User: The target is pyridoxal phosphate homeostasis protein: MSLSGNLIEIREKIIRAQRRGGFSHPVLITAATKTHPPQVIEQAYASGLRCIGENKVQEAEEKFSLLPSLPGLEKRMIGHLQSNKINKAISLFDSIDSINSLSLADKLNVRANNCGKTVSVLLEINTSGEETKSGFNSQNDEEILACFELSNIKIKGLMTVGPFVKDKKETRKAFSLLRELKEGANSQIPSGYPKMKELSMGMSGDFEIAMEEGGTMVRLGTALFGPRREYMKQKKQ

My starting nanobody is: EVQLVESGGGLVQAGESLRLSCAASGSVSYLIYMGWYRQPPGKQREGVAAISLIGETTYAESVKGRFAISKANAKNTVYLQMNSLRPEDTAVYYCKVRYRFQDYWGQGTQVTVSS

Predicted starting complex, target first:
Amino acid sequence: MSLSGNLIEIREKIIRAQRRGGFSHPVLITAATKTHPPQVIEQAYASGLRCIGENKVQEAEEKFSLLPSLPGLEKRMIGHLQSNKINKAISLFDSIDSINSLSLADKLNVRANNCGKTVSVLLEINTSGEETKSGFNSQNDEEILACFELSNIKIKGLMTVGPFVKDKKETRKAFSLLRELKEGANSQIPSGYPKMKELSMGMSGDFEIAMEEGGTMVRLGTALFGPRREYMKQKKQ
Amino acid sequence: EVQLVESGGGLVQAGESLRLSCAASGSVSYLIYMGWYRQPPGKQREGVAAISLIGETTYAESVKGRFAISKANAKNTVYLQMNSLRPEDTAVYYCKVRYRFQDYWGQGTQVTVSS
């Protein structure tokens, strides 16, 4: 199945899922390009995709250095950001979608200030209820609101991976919680501060539920490119 | 609501040291920006020192090398260590914090440095 054929099918599923949830806003498809060579990024661009996401700063640095000019391609950091990689991430990405703590947000803010930049971010929320999972606490908005005081980051919205288990009810609860948290936090942001607009939620296995719950961005790898194991077999040949 | 309690001011001789403290009371989880300001007699209030959430410090040129700002996050307290005090350091010192989109100021503590 071609990338273009997959994309058509995905967009149709998004539209139908949004209709089921009562939504009609645009949805950004972020192509999750981790473990794929730079040629896959070029293919995604040729198919009309304009947003990619990478999980590792070092991999992204190597791959981006090999790309031709791709005007309008948005590059997002969607994986765990180590503190010692912040300066490099600022130089490589248009948005860092994986800010998972107030401490990391403040470190990014300091580094962005040193570079004279304002960096777009999403705050990653732990919607699972498990303490071992990454992200801001979903039960207390105080740290989320504190991030808005950081003058060199621009908080565009929230992100979640969702629960590890494949239970549709639990997945829906996680995505609904993310939406409610965004709206609750926005209601406490004073007039004159920009409000959050983005909900990055939903991956290959659960993006239809995310669309039903008001997601504005999805992160798709397998749904676009097929299973990673098939790619790795071809690479060994 | 945040209430700030400053302490540590007083009368000292030139060359001596003082340590100011400012404790924030109330249900405060995090303080994003904490600073010290001073108002010398007959002059406008001026910034002295500031410290960020992660501990990055800035200082006015007139106090660099003599003053040190620090904080104890567990106590929601900011400190100003003032060494090698000079008569021109005489002022009312105010702490300022920012919490939940609001600036909060202390009542001020007098520091007087005699020659």

How does it sit on the target?

Expert: It has no reliably modelled position. All structures and binding effects here are computed, so experiments could show otherwise. Numbering runs sequentially along each chain, without an antibody scheme, and mutations are always in the nanobody.

User: What does Y99R, in CDR3, do?

Expert: Y99 has no contacts that can be assigned yet. The variant is predicted to bind about as well as the start, which remains the current lead. R99 forms a salt bridge with target E142, but the charge pair brings no evident gain.

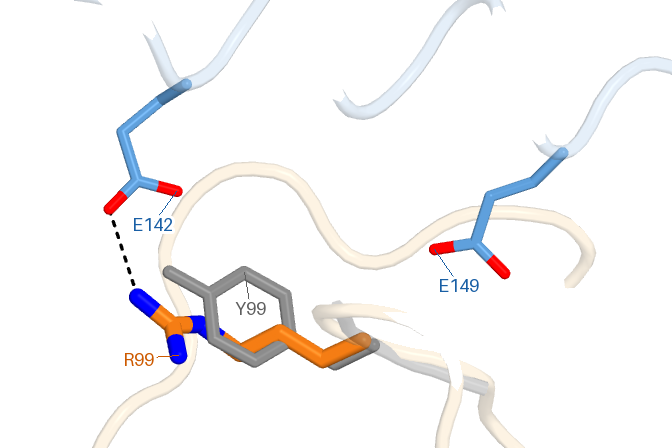
Y99R near target E142 and E149, with the old side chain gray, the new one orange and target residues blue. Throughout, dashed lines are the polar contacts of just the one model drawn; only those that persist from model to model count as bonds in the text.

User: And F101Q, in the same loop?

Expert: F101 likewise has no established partners. Predicted binding is worse, so phenylalanine stays. The pose remains uncertain, leaving no contacts to explain the loss.

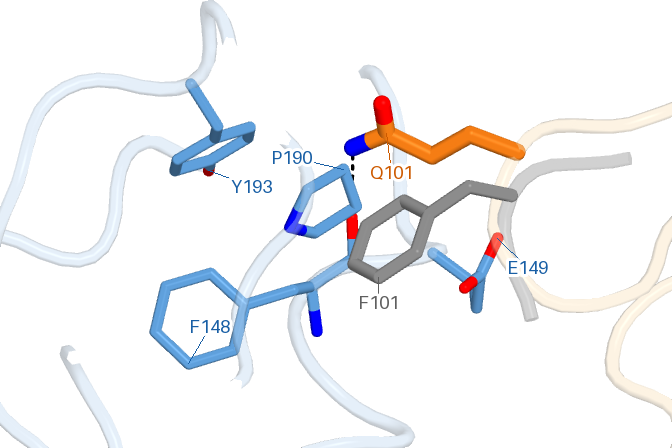
F101Q near target F148, E149, P190 and Y193, with the old binder laid onto the new pose.

User: What about I32L/I54T, in CDR1 and CDR2?

Expert: Neither isoleucine has a known contact. This variant is predicted to bind better and becomes the current lead. L32 rests against target A146, E149 and L150. T54 meets target S103, D106 and K107, hydrogen bonding to D106 through both backbone and side chain. A hydroxyl probably suits that polar patch, though either mutation could drive the gain.

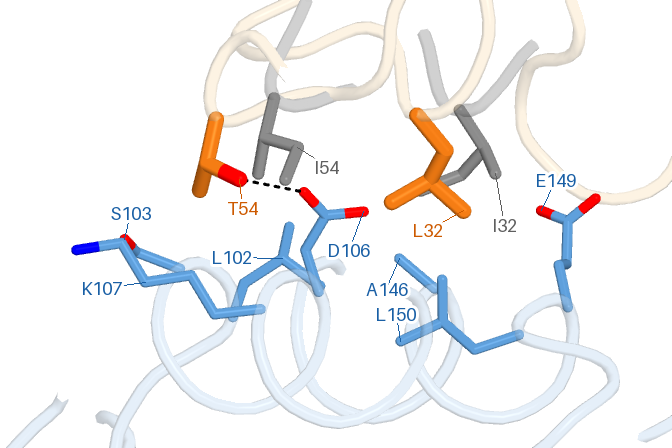
I32L/I54T among target L102, S103, D106, K107, A146, E149 and L150.

User: How does S52T/T54S compare?

Expert: Both CDR2 residues hydrogen bond to target D106, and T54 also touches S103 and K107. The pair is predicted to bind better and is carried forward. The bonds to D106 persist, while S54 leaves S103 and binder R98 loses a hydrogen bond to target Y193. Shifting a methyl group from position 54 to 52 may improve the fit, but the contacts do not show how.

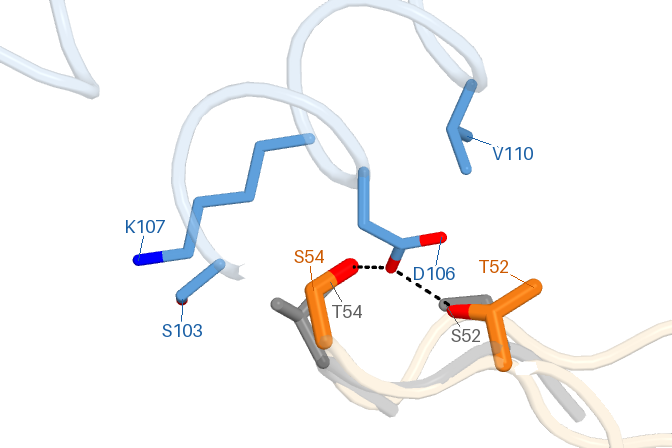
S52T/T54S beside target S103, D106, K107 and V110.

User: What happens with T52R/Y99W?

Expert: T52 hydrogen bonds to target D106, and Y99 to target E142. The prediction is worse binding, so neither is kept. R52 makes a salt bridge with D106, while W99 leans on E142 without the hydrogen bond. Binder R100 trades its salt bridge with E142 for bonds to target D141 and Q188. The larger side chains may displace their neighbours.

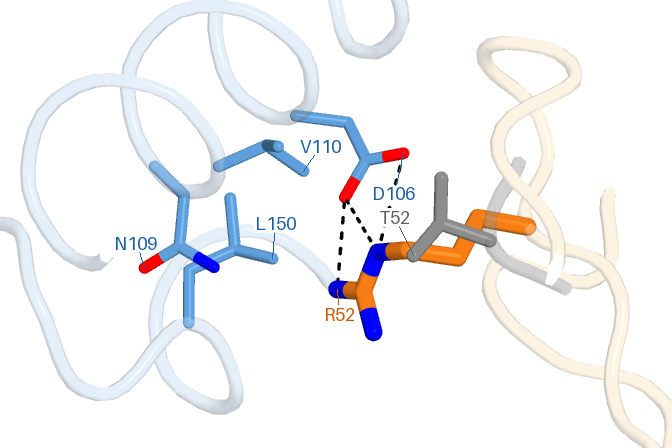
T52R near target D106, N109, V110 and L150.

User: And L32I/Y99R?

Expert: L32 lies against target L102, A146, E149 and L150, while Y99 bonds to E142. This variant is predicted to bind worse than the current lead. I32 reaches only L102 and A146. R99 pairs with E142, but binder S29 loses its hydrogen bond there. Isoleucine branches closer to the backbone and may fill the site less well, although the two effects cannot be separated.

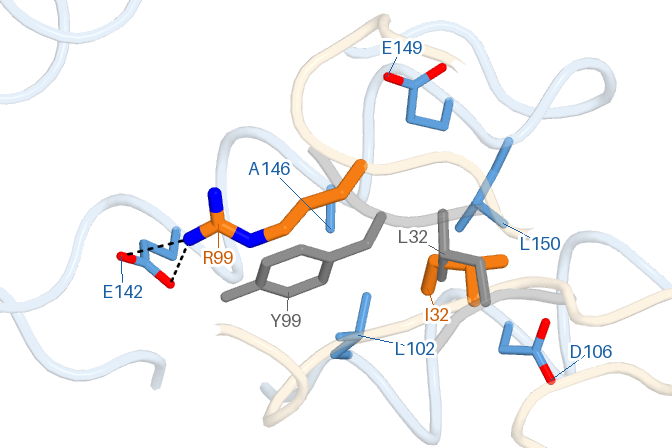
L32I/Y99R with target L102, D106, E142, A146, E149 and L150.

User: What does S54D/R98S do?

Expert: S54 hydrogen bonds to target D106 and touches K107, while R98, in CDR3, forms a salt bridge with target E149. Predicted binding is far worse, and the lead stands. D54 gains a salt bridge to K107 and a hydrogen bond to S103, but only its backbone still bonds to D106. S98 merely grazes E149. Placing an acid beside D106 and removing the charge partner of E149 could both be costly.

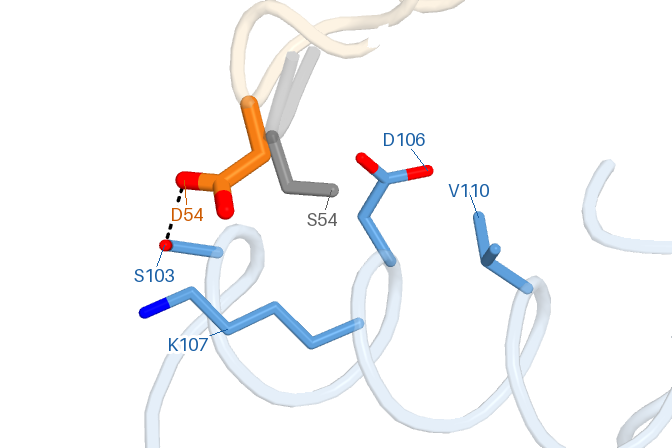
S54D beside target S103, D106, K107 and V110.

User: How about S29Y/L53K?

Expert: S29, in CDR1, hydrogen bonds to target E142, and L53, in CDR2, nestles against target L102 and D106. The variant is predicted to bind worse and is set aside. Y29 touches E142 without that bond, and K53 retains only L102. The lost bond may matter, as may a charge next to a hydrophobic leucine. New bonds from binder Y30 and R100 apparently do not compensate.

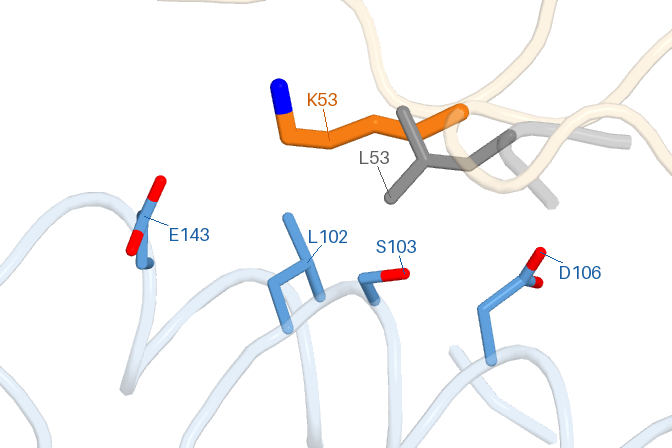
L53K near target L102, S103, D106 and E143.

User: And L53I/R100K?

Expert: L53 contacts target L102 and D106, and R100, in CDR3, has a salt bridge with target E142. Together they are predicted to bind better, giving a new current lead. I53 keeps both partners, and K100 keeps the bridge while also lying against E142. Binder T52 now presses on D106, and S54 reaches target S103. The same chemistry in different shapes seems to fit more snugly, though neither mutation can be credited alone.

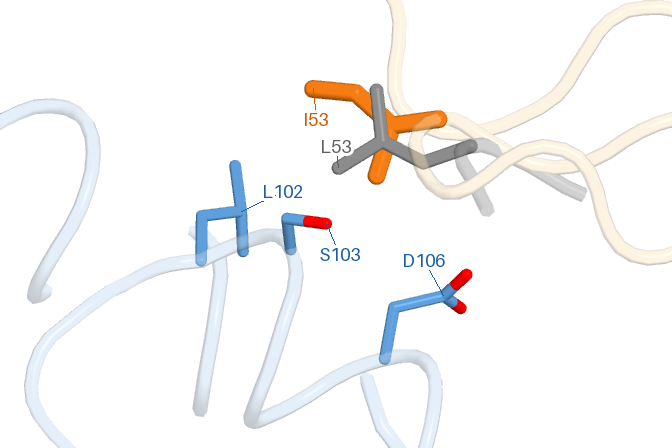
L53I against target L102, S103 and D106.

User: What about M34S, in CDR1?

Expert: M34 makes no lasting contact with the target. The variant is predicted to bind better, so serine is carried forward. S34 makes no lasting contact either, and binder L32 slips off target L150. The contacts do not explain the gain, which might come from how the loop is supported.

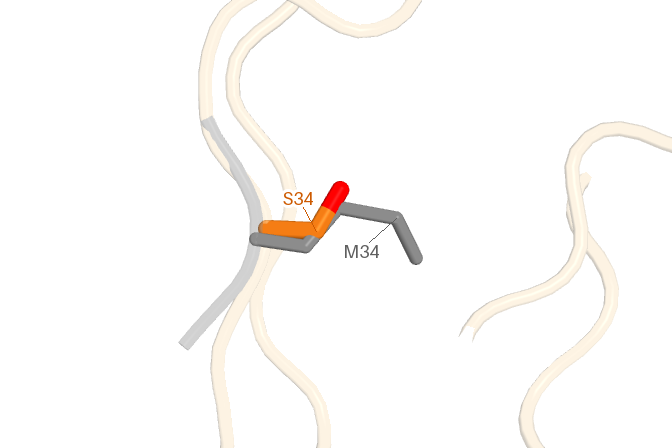
M34S, with no target residue close enough to be drawn.

User: And E56Y, in CDR2?

Expert: E56 sits against target V110. Predicted binding is better, and this becomes the current lead. Y56 meets the same valine. An aromatic ring likely covers that hydrophobic side chain better than glutamate does, and it removes a negative charge from the loop facing target D106.

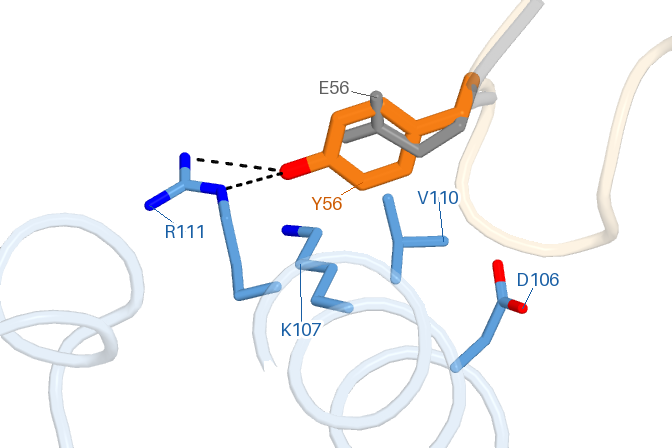
E56Y near target D106, K107, V110 and R111.

User: What does L32I/T57P do?

Expert: L32 now touches target L102 and E149, while T57, in CDR2, has no stable partner. The variant is predicted to bind far worse and is dropped. I32 shifts to target A146 and L150, and P57 forms no stable contact. Binder S54 loses S103, and R98 lies less closely against E149. Isoleucine may fit poorly, or proline may distort CDR2 by restricting its backbone.

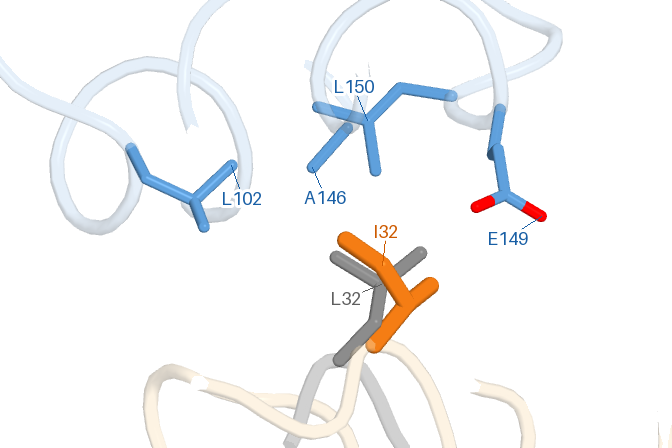
L32I among target L102, A146, E149 and L150.

User: How does S54T/Y99R fare?

Expert: S54 touches target S103, D106 and K107 and hydrogen bonds to D106, while Y99 bonds to E142. Predicted binding is far worse, so the lead is unchanged. T54 keeps its bonds but loses K107, and R99 forms a salt bridge with E142. Threonine featured in an earlier gain, so it is not inherently unsuitable. R99 might compete with binder K100 for E142, but the cause is unresolved.

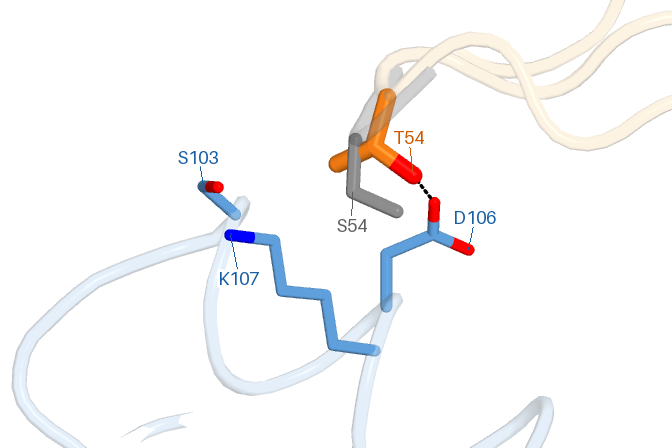
S54T beside target S103, D106 and K107.

User: And L32I/Y99R on the current lead?

Expert: L32 contacts target L102 and E149, and Y99 hydrogen bonds to E142. Here the pair is predicted to bind far worse, and it is not kept. I32 swaps E149 for A146, and R99 again pairs with E142. Every L32I variant loses the contact between position 32 and E149, which suggests that leucine's shape matters, though L32I never appears alone.

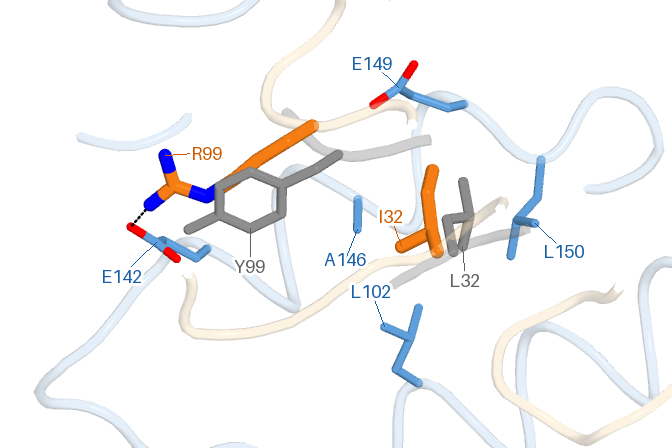
L32I/Y99R with target L102, E142, A146, E149 and L150.

User: Which design is best overall?

Expert: It carries I32L/M34S/S52T/L53I/I54S/E56Y/R100K, has a confidently modelled interface, and is predicted to bind far better than the start. Its sequence is: EVQLVESGGGLVQAGESLRLSCAASGSVSYLLYSGWYRQPPGKQREGVAAITISGYTTYAESVKGRFAISKANAKNTVYLQMNSLRPEDTAVYYCKVRYKFQDYWGQGTQVTVSS

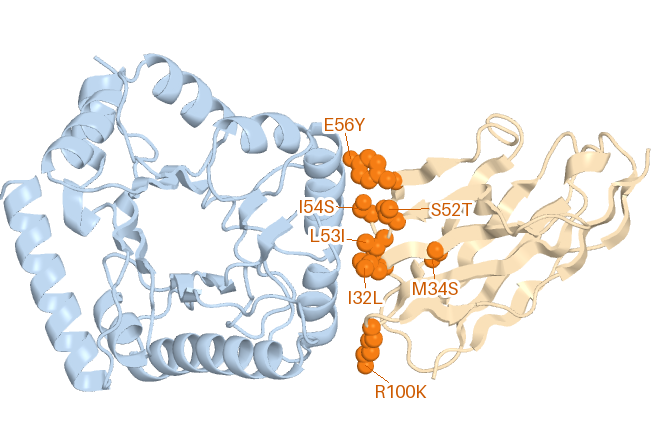
The whole final complex, with the target pale blue, the binder pale orange and side chains that differ from the start as orange spheres.

User: So what does this target want from a binder?

Expert: The predictions favor covering two helical stretches of the target, L102 to V110 and E142 to E149. On the first, they favor small hydroxyl residues, binder T52 and S54, bonding to D106. Beside them, hydrophobic I53 covers L102 and aromatic Y56 covers V110.

Binder Y30 and L32 span the two stretches, both touching L102 while reaching E142 and E149 respectively. Target E142 takes hydrogen bonds from binder S29 and Y99 and a salt bridge from K100, and target E149 pairs with R98. Binder F101 lies against target L145, E149, P190 and Y193, with a backbone hydrogen bond to E149. Serine is favored over methionine at 34, though it has no steady target contact.

The predictions disfavor glutamine at 101. More tentatively, since these mutations come in pairs, they argue against bulk at 29 or 52, isoleucine at 32, charge at 53 or 54, proline at 57, and replacing R98 or Y99. An extra salt bridge is not enough here, as none of the variants adding one at 52, 54 or 99 improves predicted binding.